Engineer: The binder covers a surface of helices and loops on a glycosyltransferase family 9 protein from an unclassified Mesorhizobium, where a nonpolar patch is bordered by polar and charged groups.

The target is: MLARHHILPNAFVAVHAGASFAGRRWQPERFAEAIDRIAGETGLRVVLVGGPDENEATDRIVAAAKTPVVNLAGALRLETLLALLREARLFLGNESGPMHMAAAAGTPVVGLFGLTNPVRWAPVGVPSISLRPSMPCDCVGGDLCRRTDPSKACCVWRLEVDPVVEATLELLARTEVVLEAVV

The starting minibinder, 73 residues long, is: MLSKEFEEALKAVAKNLGLPEEAAEQIVEVLKNPENSELPKNFLSPEKFPSEEAKEPFYEIFGEIWKFFRAGR

In silico complex, binder last:
Amino acid sequence: MLARHHILPNAFVAVHAGASFAGRRWQPERFAEAIDRIAGETGLRVVLVGGPDENEATDRIVAAAKTPVVNLAGALRLETLLALLREARLFLGNESGPMHMAAAAGTPVVGLFGLTNPVRWAPVGVPSISLRPSMPCDCVGGDLCRRTDPSKACCVWRLEVDPVVEATLELLARTEVVLEAVV
Amino acid sequence: MLSKEFEEALKAVAKNLGLPEEAAEQIVEVLKNPENSELPKNFLSPEKFPSEEAKEPFYEIFGEIWKFFRAGR
Repeated sequence: MLARHHILPNAFVAVHAGASFAGRRWQPERFAEAIDRIAGETGLRVVLVGGPDENEATDRIVAAAKTPVVNLAGALRLETLLALLREARLFLGNESGPMHMAAAAGTPVVGLFGLTNPVRWAPVGVPSISLRPSMPCDCVGGDLCRRTDPSKACCVWRLEVDPVVEATLELLARTEVVLEAVV
Repeated sequence: MLSKEFEEALKAVAKNLGLPEEAAEQIVEVLKNPENSELPKNFLSPEKFPSEEAKEPFYEIFGEIWKFFRAGR
């Protein structure tokens, strides 16, 4: 699949903009701005992943992004998703099942959190940075966010683009491999 | 059929979320069954979860992963 798009292993960022609840979904246009800046700074390609019911978000990202992106939303089977995530340089996305799959695949993760407690639900076993808005969350108890009203102050919608880009570049620097002779 | 590598990845997700290995194996068996059209609910005994509050979030996380399994149908 990636070969058809001339994308090499370890040379792309996998991006997932979906989640079960709106309170866990960062705005597609902000993903697009982050993608443009990351690609411009690093030269990495960008691959969008998502389930078949996430096309609206990924279509908005494709429409807003200025850098070429490879949109694989709705095109991946579960086994193919794992293989793609293992080849990714980094995963950037909302807190969700695919984020945990990326961690299980051994891929560095930048995770975007709204109301969910990242201490409990952050990815495990890989280098990662978990970001949330600076505003306090009124969802005490550490459960996954189930809010459907994104107007609340602690929603991931308040997370700005600059911190996301900075976290991504920092994680890339922290995970840089001096020699890539082994594949 | 799920590859051994993919089964190990699913077990890793379950373990990372605080589930015991037996529960991880049950998740793999549920996902391997080609007759399942949706992720079954309540297939893990309640005592497998680290807390009562973890039950719904856990099924949501695996449900999100399950959606990719349906992509090929």

How do they meet?

Analyst: Binder helices 1 and 3 cover target L78, L82, H100, M101 and W121, while acidic residues on helix 3 pair with target R24 and R146. All structures and effects on binding here come from computational prediction, not laboratory measurement. Each trial is compared with the parent sequence, the best design so far.

Engineer: What does P57H do in helix 3?

Analyst: Predicted affinity is higher, and the change is kept. Histidine lies against target W121 and L144, as proline does. Nearby, binder E53 gains a salt bridge to target R120, though it also approaches the like-charged D143, and binder L17 and I61 leave W121. Removing proline may let the helix settle more favorably.

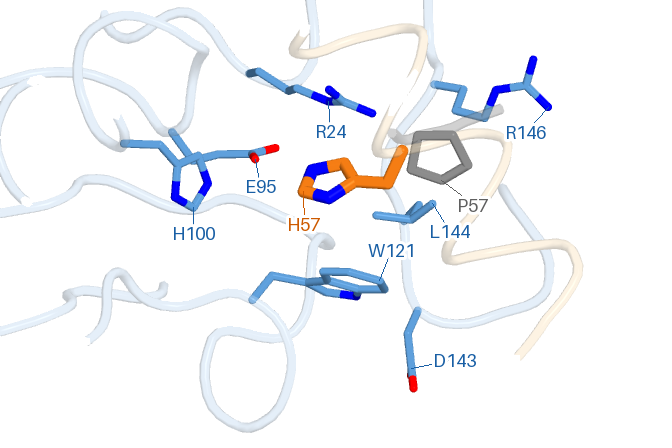
P57H near target W121 and L144, with the old side chain gray, the new one orange and target residues blue. The close-ups each come from a single predicted structure, whose polar contacts are dashed; the text goes by what most predictions agree on, which may be fewer bonds.

Engineer: And L17K/I61M?

Analyst: The pair is predicted to destabilize the complex greatly and is dropped. In the parent sequence, L17 in helix 1 and I61 in helix 3 both touch target H100. The variant cannot be placed reliably, so a cost for burying lysine's charge is only a guess, and methionine may contribute.

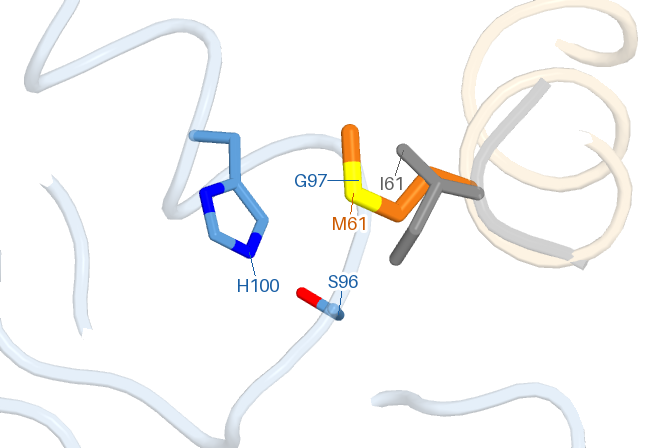
I61M beside target S96, G97 and H100.

Engineer: How does V13A/I65M fare?

Analyst: It is inferior by the score, so the parent sequence stays. Binder V13 rests on target H100 and M101, whereas alanine only grazes the surface. Methionine at 65 retains isoleucine's contacts and adds target P98. Lost packing at 13 is a plausible cause, but the changes are not separated.

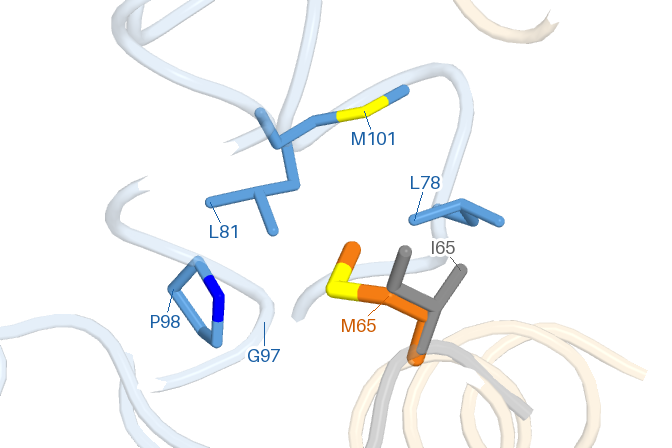
I65M among target L78, G97, P98 and M101.

Engineer: What about A71M, in the loop after helix 3?

Analyst: Predicted affinity is essentially unchanged, and alanine stays. It touches target P52, while methionine finds no lasting partner, suggesting that this contact matters little.

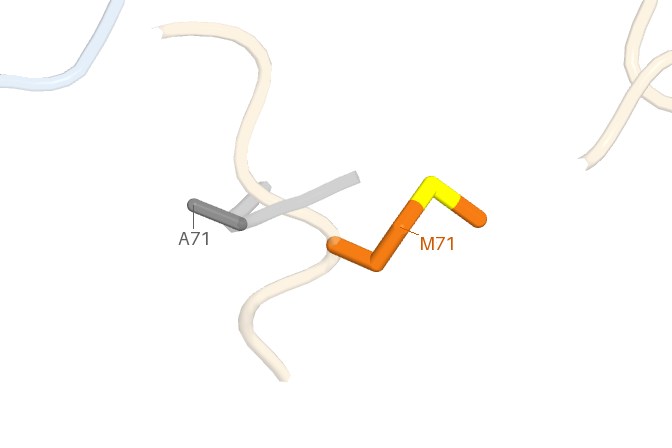
A71M with the old binder laid onto the new pose and no target residue close enough to draw.

Engineer: What happens with E64L in helix 3?

Analyst: Predicted affinity is far lower, and the change is rejected. Glutamate hydrogen-bonds to the side chain of target S20 and the backbones of S20 and G97. With leucine, no dependable binding arrangement emerges. Its side chain cannot make those bonds and would probably leave the target's polar groups covered but unsatisfied.

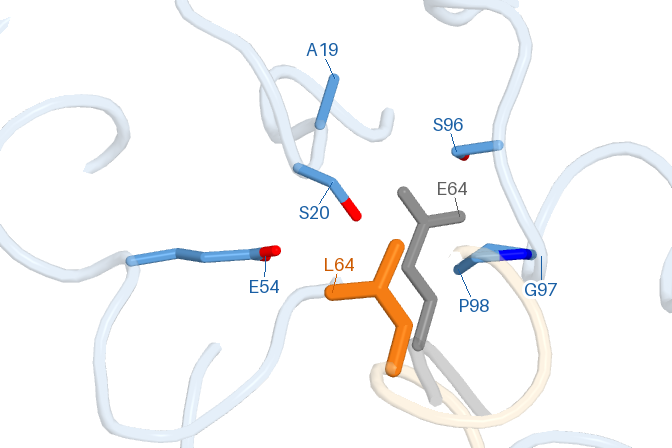
E64L near target S20, S96 and G97.

Engineer: And F6A in helix 1?

Analyst: It is predicted to stabilize the complex and is carried forward. Phenylalanine contacts target L78, L82 and M101, while alanine just brushes E79 and L82. However, binder L10 now reaches target L78, and the backbone of binder S3 hydrogen-bonds to target E79. The smaller residue may let its neighbors sit better.

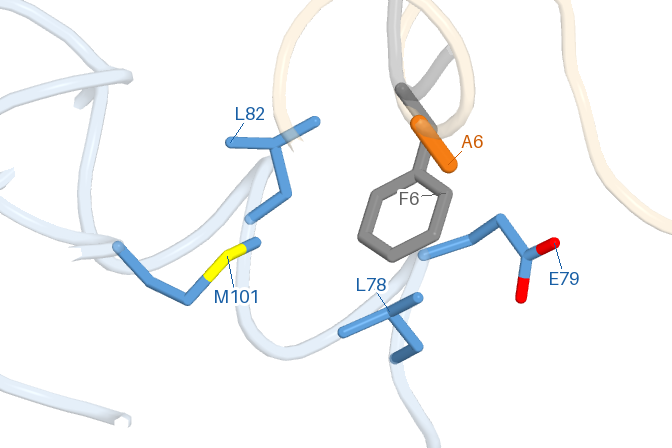
F6A beside target L78, E79, L82 and M101.

Engineer: What does L31F do in helix 2?

Analyst: This variant is superior by the score and becomes the parent sequence. Leucine has no persistent contact with the target, but phenylalanine reaches target L78, and binder A9 gains target M101. The ring plausibly adds cover to the nonpolar patch.

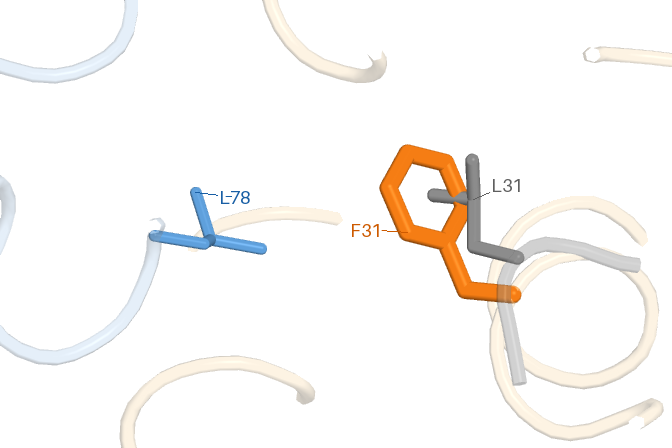
L31F next to target L78.

Engineer: How about F58V in helix 3?

Analyst: It is about level by the score and is not adopted. Unlike phenylalanine, valine settles against target W121, as do binder L17, A54 and I61. Binder S51 and E53 lose their polar links to target R120, so gains and losses may cancel.

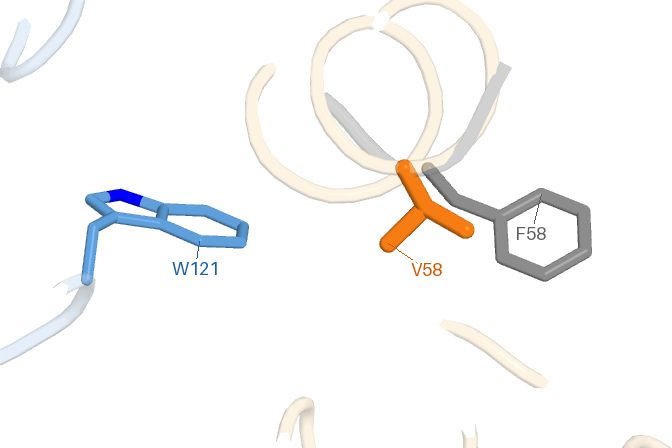
F58V next to target W121.

Engineer: And A54E/G63A, in the same helix?

Analyst: Predicted affinity hardly moves, and neither change is kept. Binder A54 skims target W121, while glutamate packs there and forms a salt bridge with target R120. Binder S51 and E53 lose that arginine, which looks like an exchange of partners. Position 63 makes no consistent contact either way.

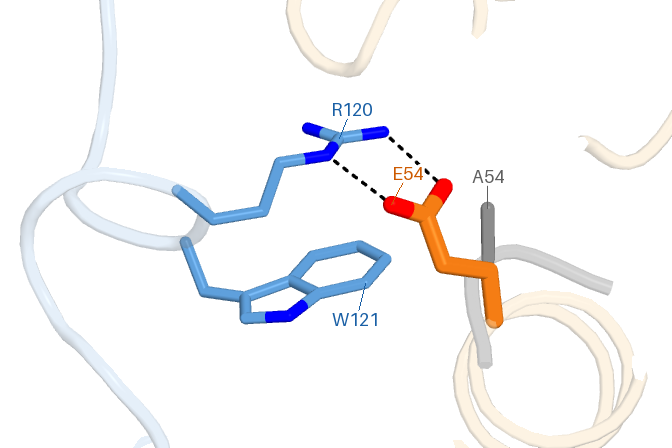
A54E with target R120 and W121.

Engineer: What comes of E60V?

Analyst: The predicted stability of the complex is about the same, so glutamate remains. Valine keeps the contact with target F21 but gives up salt bridges to R24 and R146. Those bridges may bring little net benefit, as often happens when water competes for charged groups.

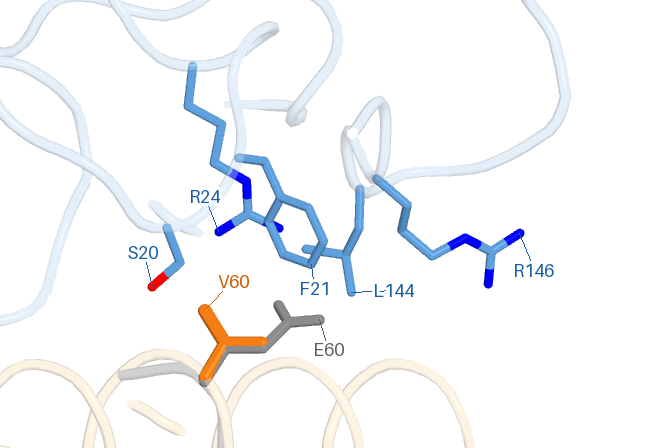
E60V near target F21, R24 and R146.

Engineer: And E60D/I65E?

Analyst: That pair is far inferior by the score and is discarded. Aspartate at 60 preserves the salt bridges. Glutamate at 65 touches target G97 and M101 as isoleucine does, but brings a charge to a nonpolar site. Since position 60 tolerates valine, I65E is the likelier cause, though it is not tested alone.

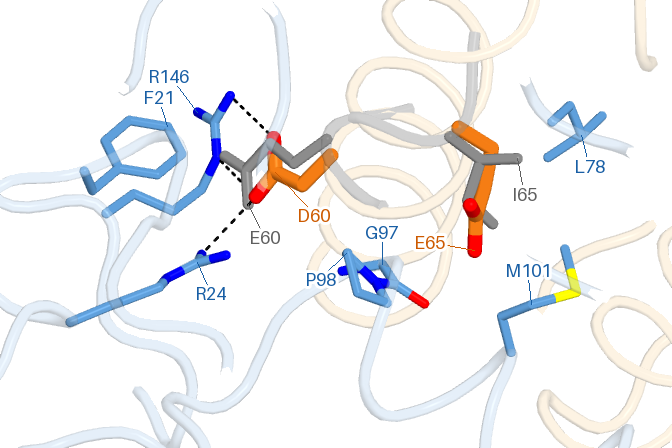
E60D/I65E with target R24, G97, M101 and R146.

Engineer: What about S3E/I61F?

Analyst: Predicted affinity is lower, and the parent sequence stands. In the binder's opening loop, position 3 trades a backbone hydrogen bond to target E79 for simple contact, bringing two acids together. Phenylalanine at 61 adds target E95 to isoleucine's contacts, while binder H57 loses its hydrogen bond to E95. Either repulsion or crowding could be responsible.

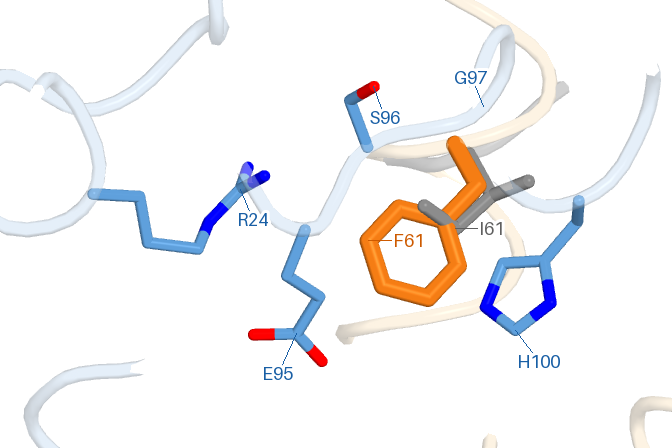
I61F among target E95, S96, G97 and H100.

Engineer: How does F58V/F68S fare?

Analyst: Together they are predicted to stabilize the complex, and both are kept. Valine again meets target W121. Binder F68 fills a site lined by target G50, L76, L78, L81 and P98, and serine only skirts it. Binder F69 now occupies that site and takes over the backbone hydrogen bond to L78. Because F58V alone is neutral, the gain appears to need F68S, perhaps because F69 fits there more comfortably.

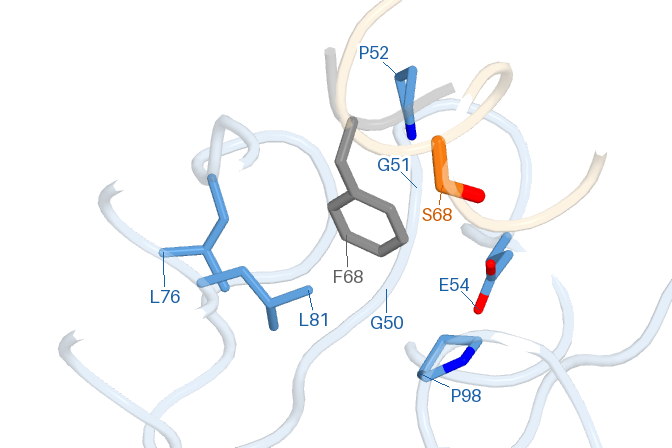
F68S near target G50, G51, L76, L81 and P98.

Engineer: What does F69L do?

Analyst: It is predicted to destabilize the complex, so phenylalanine stays. Leucine still touches target R77 and L78 but loses G50, L76, L81, P98 and the backbone hydrogen bond. It seems too small to replace the ring.

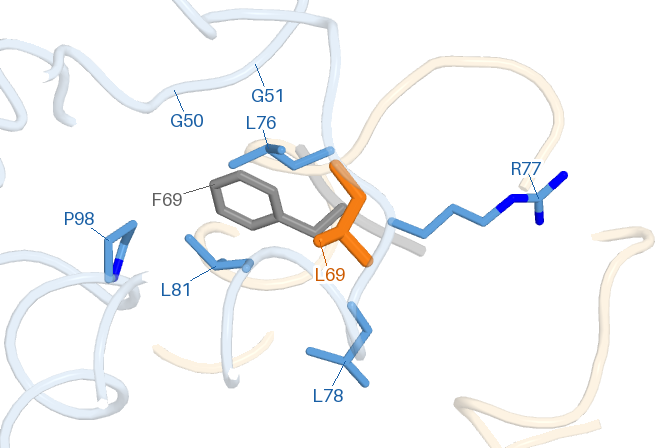
F69L among target L76, R77, L78, L81 and P98.

Engineer: And V13Q/I61H?

Analyst: Predicted affinity is much lower, and the pair is rejected. Both new side chains still touch target H100 and add hydrogen bonds to the backbone of G97, and histidine also bonds to target E95. Position 61 leaves target W121, and binder S3 loses target E79. The new bonds may not repay the cost of stripping water from polar side chains, though neither change can be blamed individually.

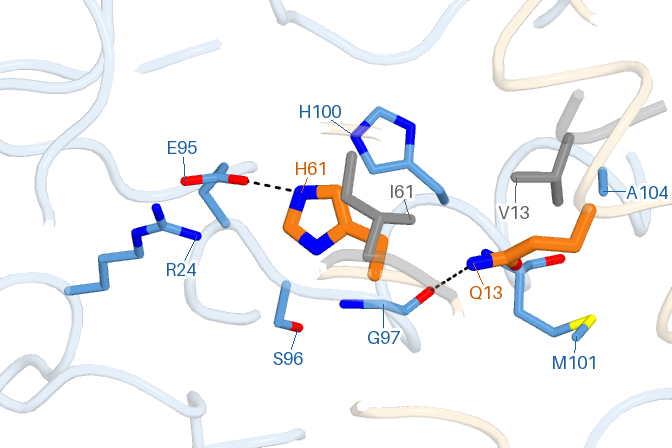
V13Q/I61H near target E95, G97, H100 and M101.

Engineer: Which design is best overall?

Analyst: The one carrying F6A/L31F/P57H/F58V/F68S. It is far superior to the start by the score, and its interface is confidently predicted.

Its sequence is: MLSKEAEEALKAVAKNLGLPEEAAEQIVEVFKNPENSELPKNFLSPEKFPSEEAKEHVYEIFGEIWKSFRAGR

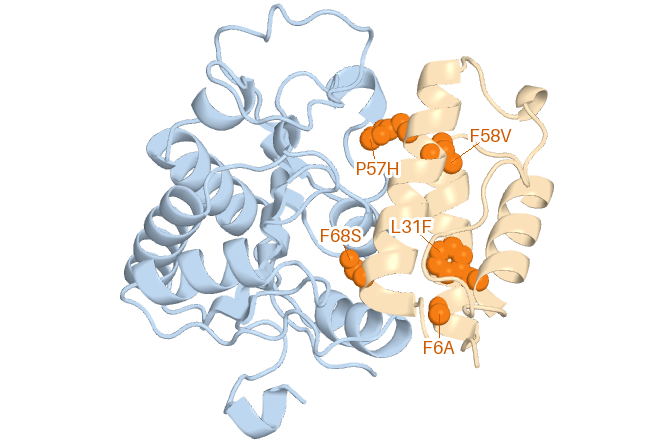
The whole final complex, with the target pale blue, the binder pale orange and side chains that differ from the start as orange spheres.

Engineer: What does this target want from a binder?

Analyst: The predictions favor glutamate at binder position 64, hydrogen-bonded to target S20 and G97, and phenylalanine at 69, filling the site by target L78, L81 and P98. They favor compact nonpolar residues at binder positions 13, 61 and 65, over target H100 and M101, although that evidence comes from paired changes. Around this core, the binder does better with alanine at 6, phenylalanine at 31, histidine rather than proline at 57, and serine at 68 alongside valine at 58. Positions 60 and 71 look tolerant.

They argue against making 64 nonpolar, shrinking 69, or putting charged or polar groups into the nonpolar core. Extra contacts alone do not ensure higher predicted affinity, and a smaller side chain can help when it appears to make room for a neighbor.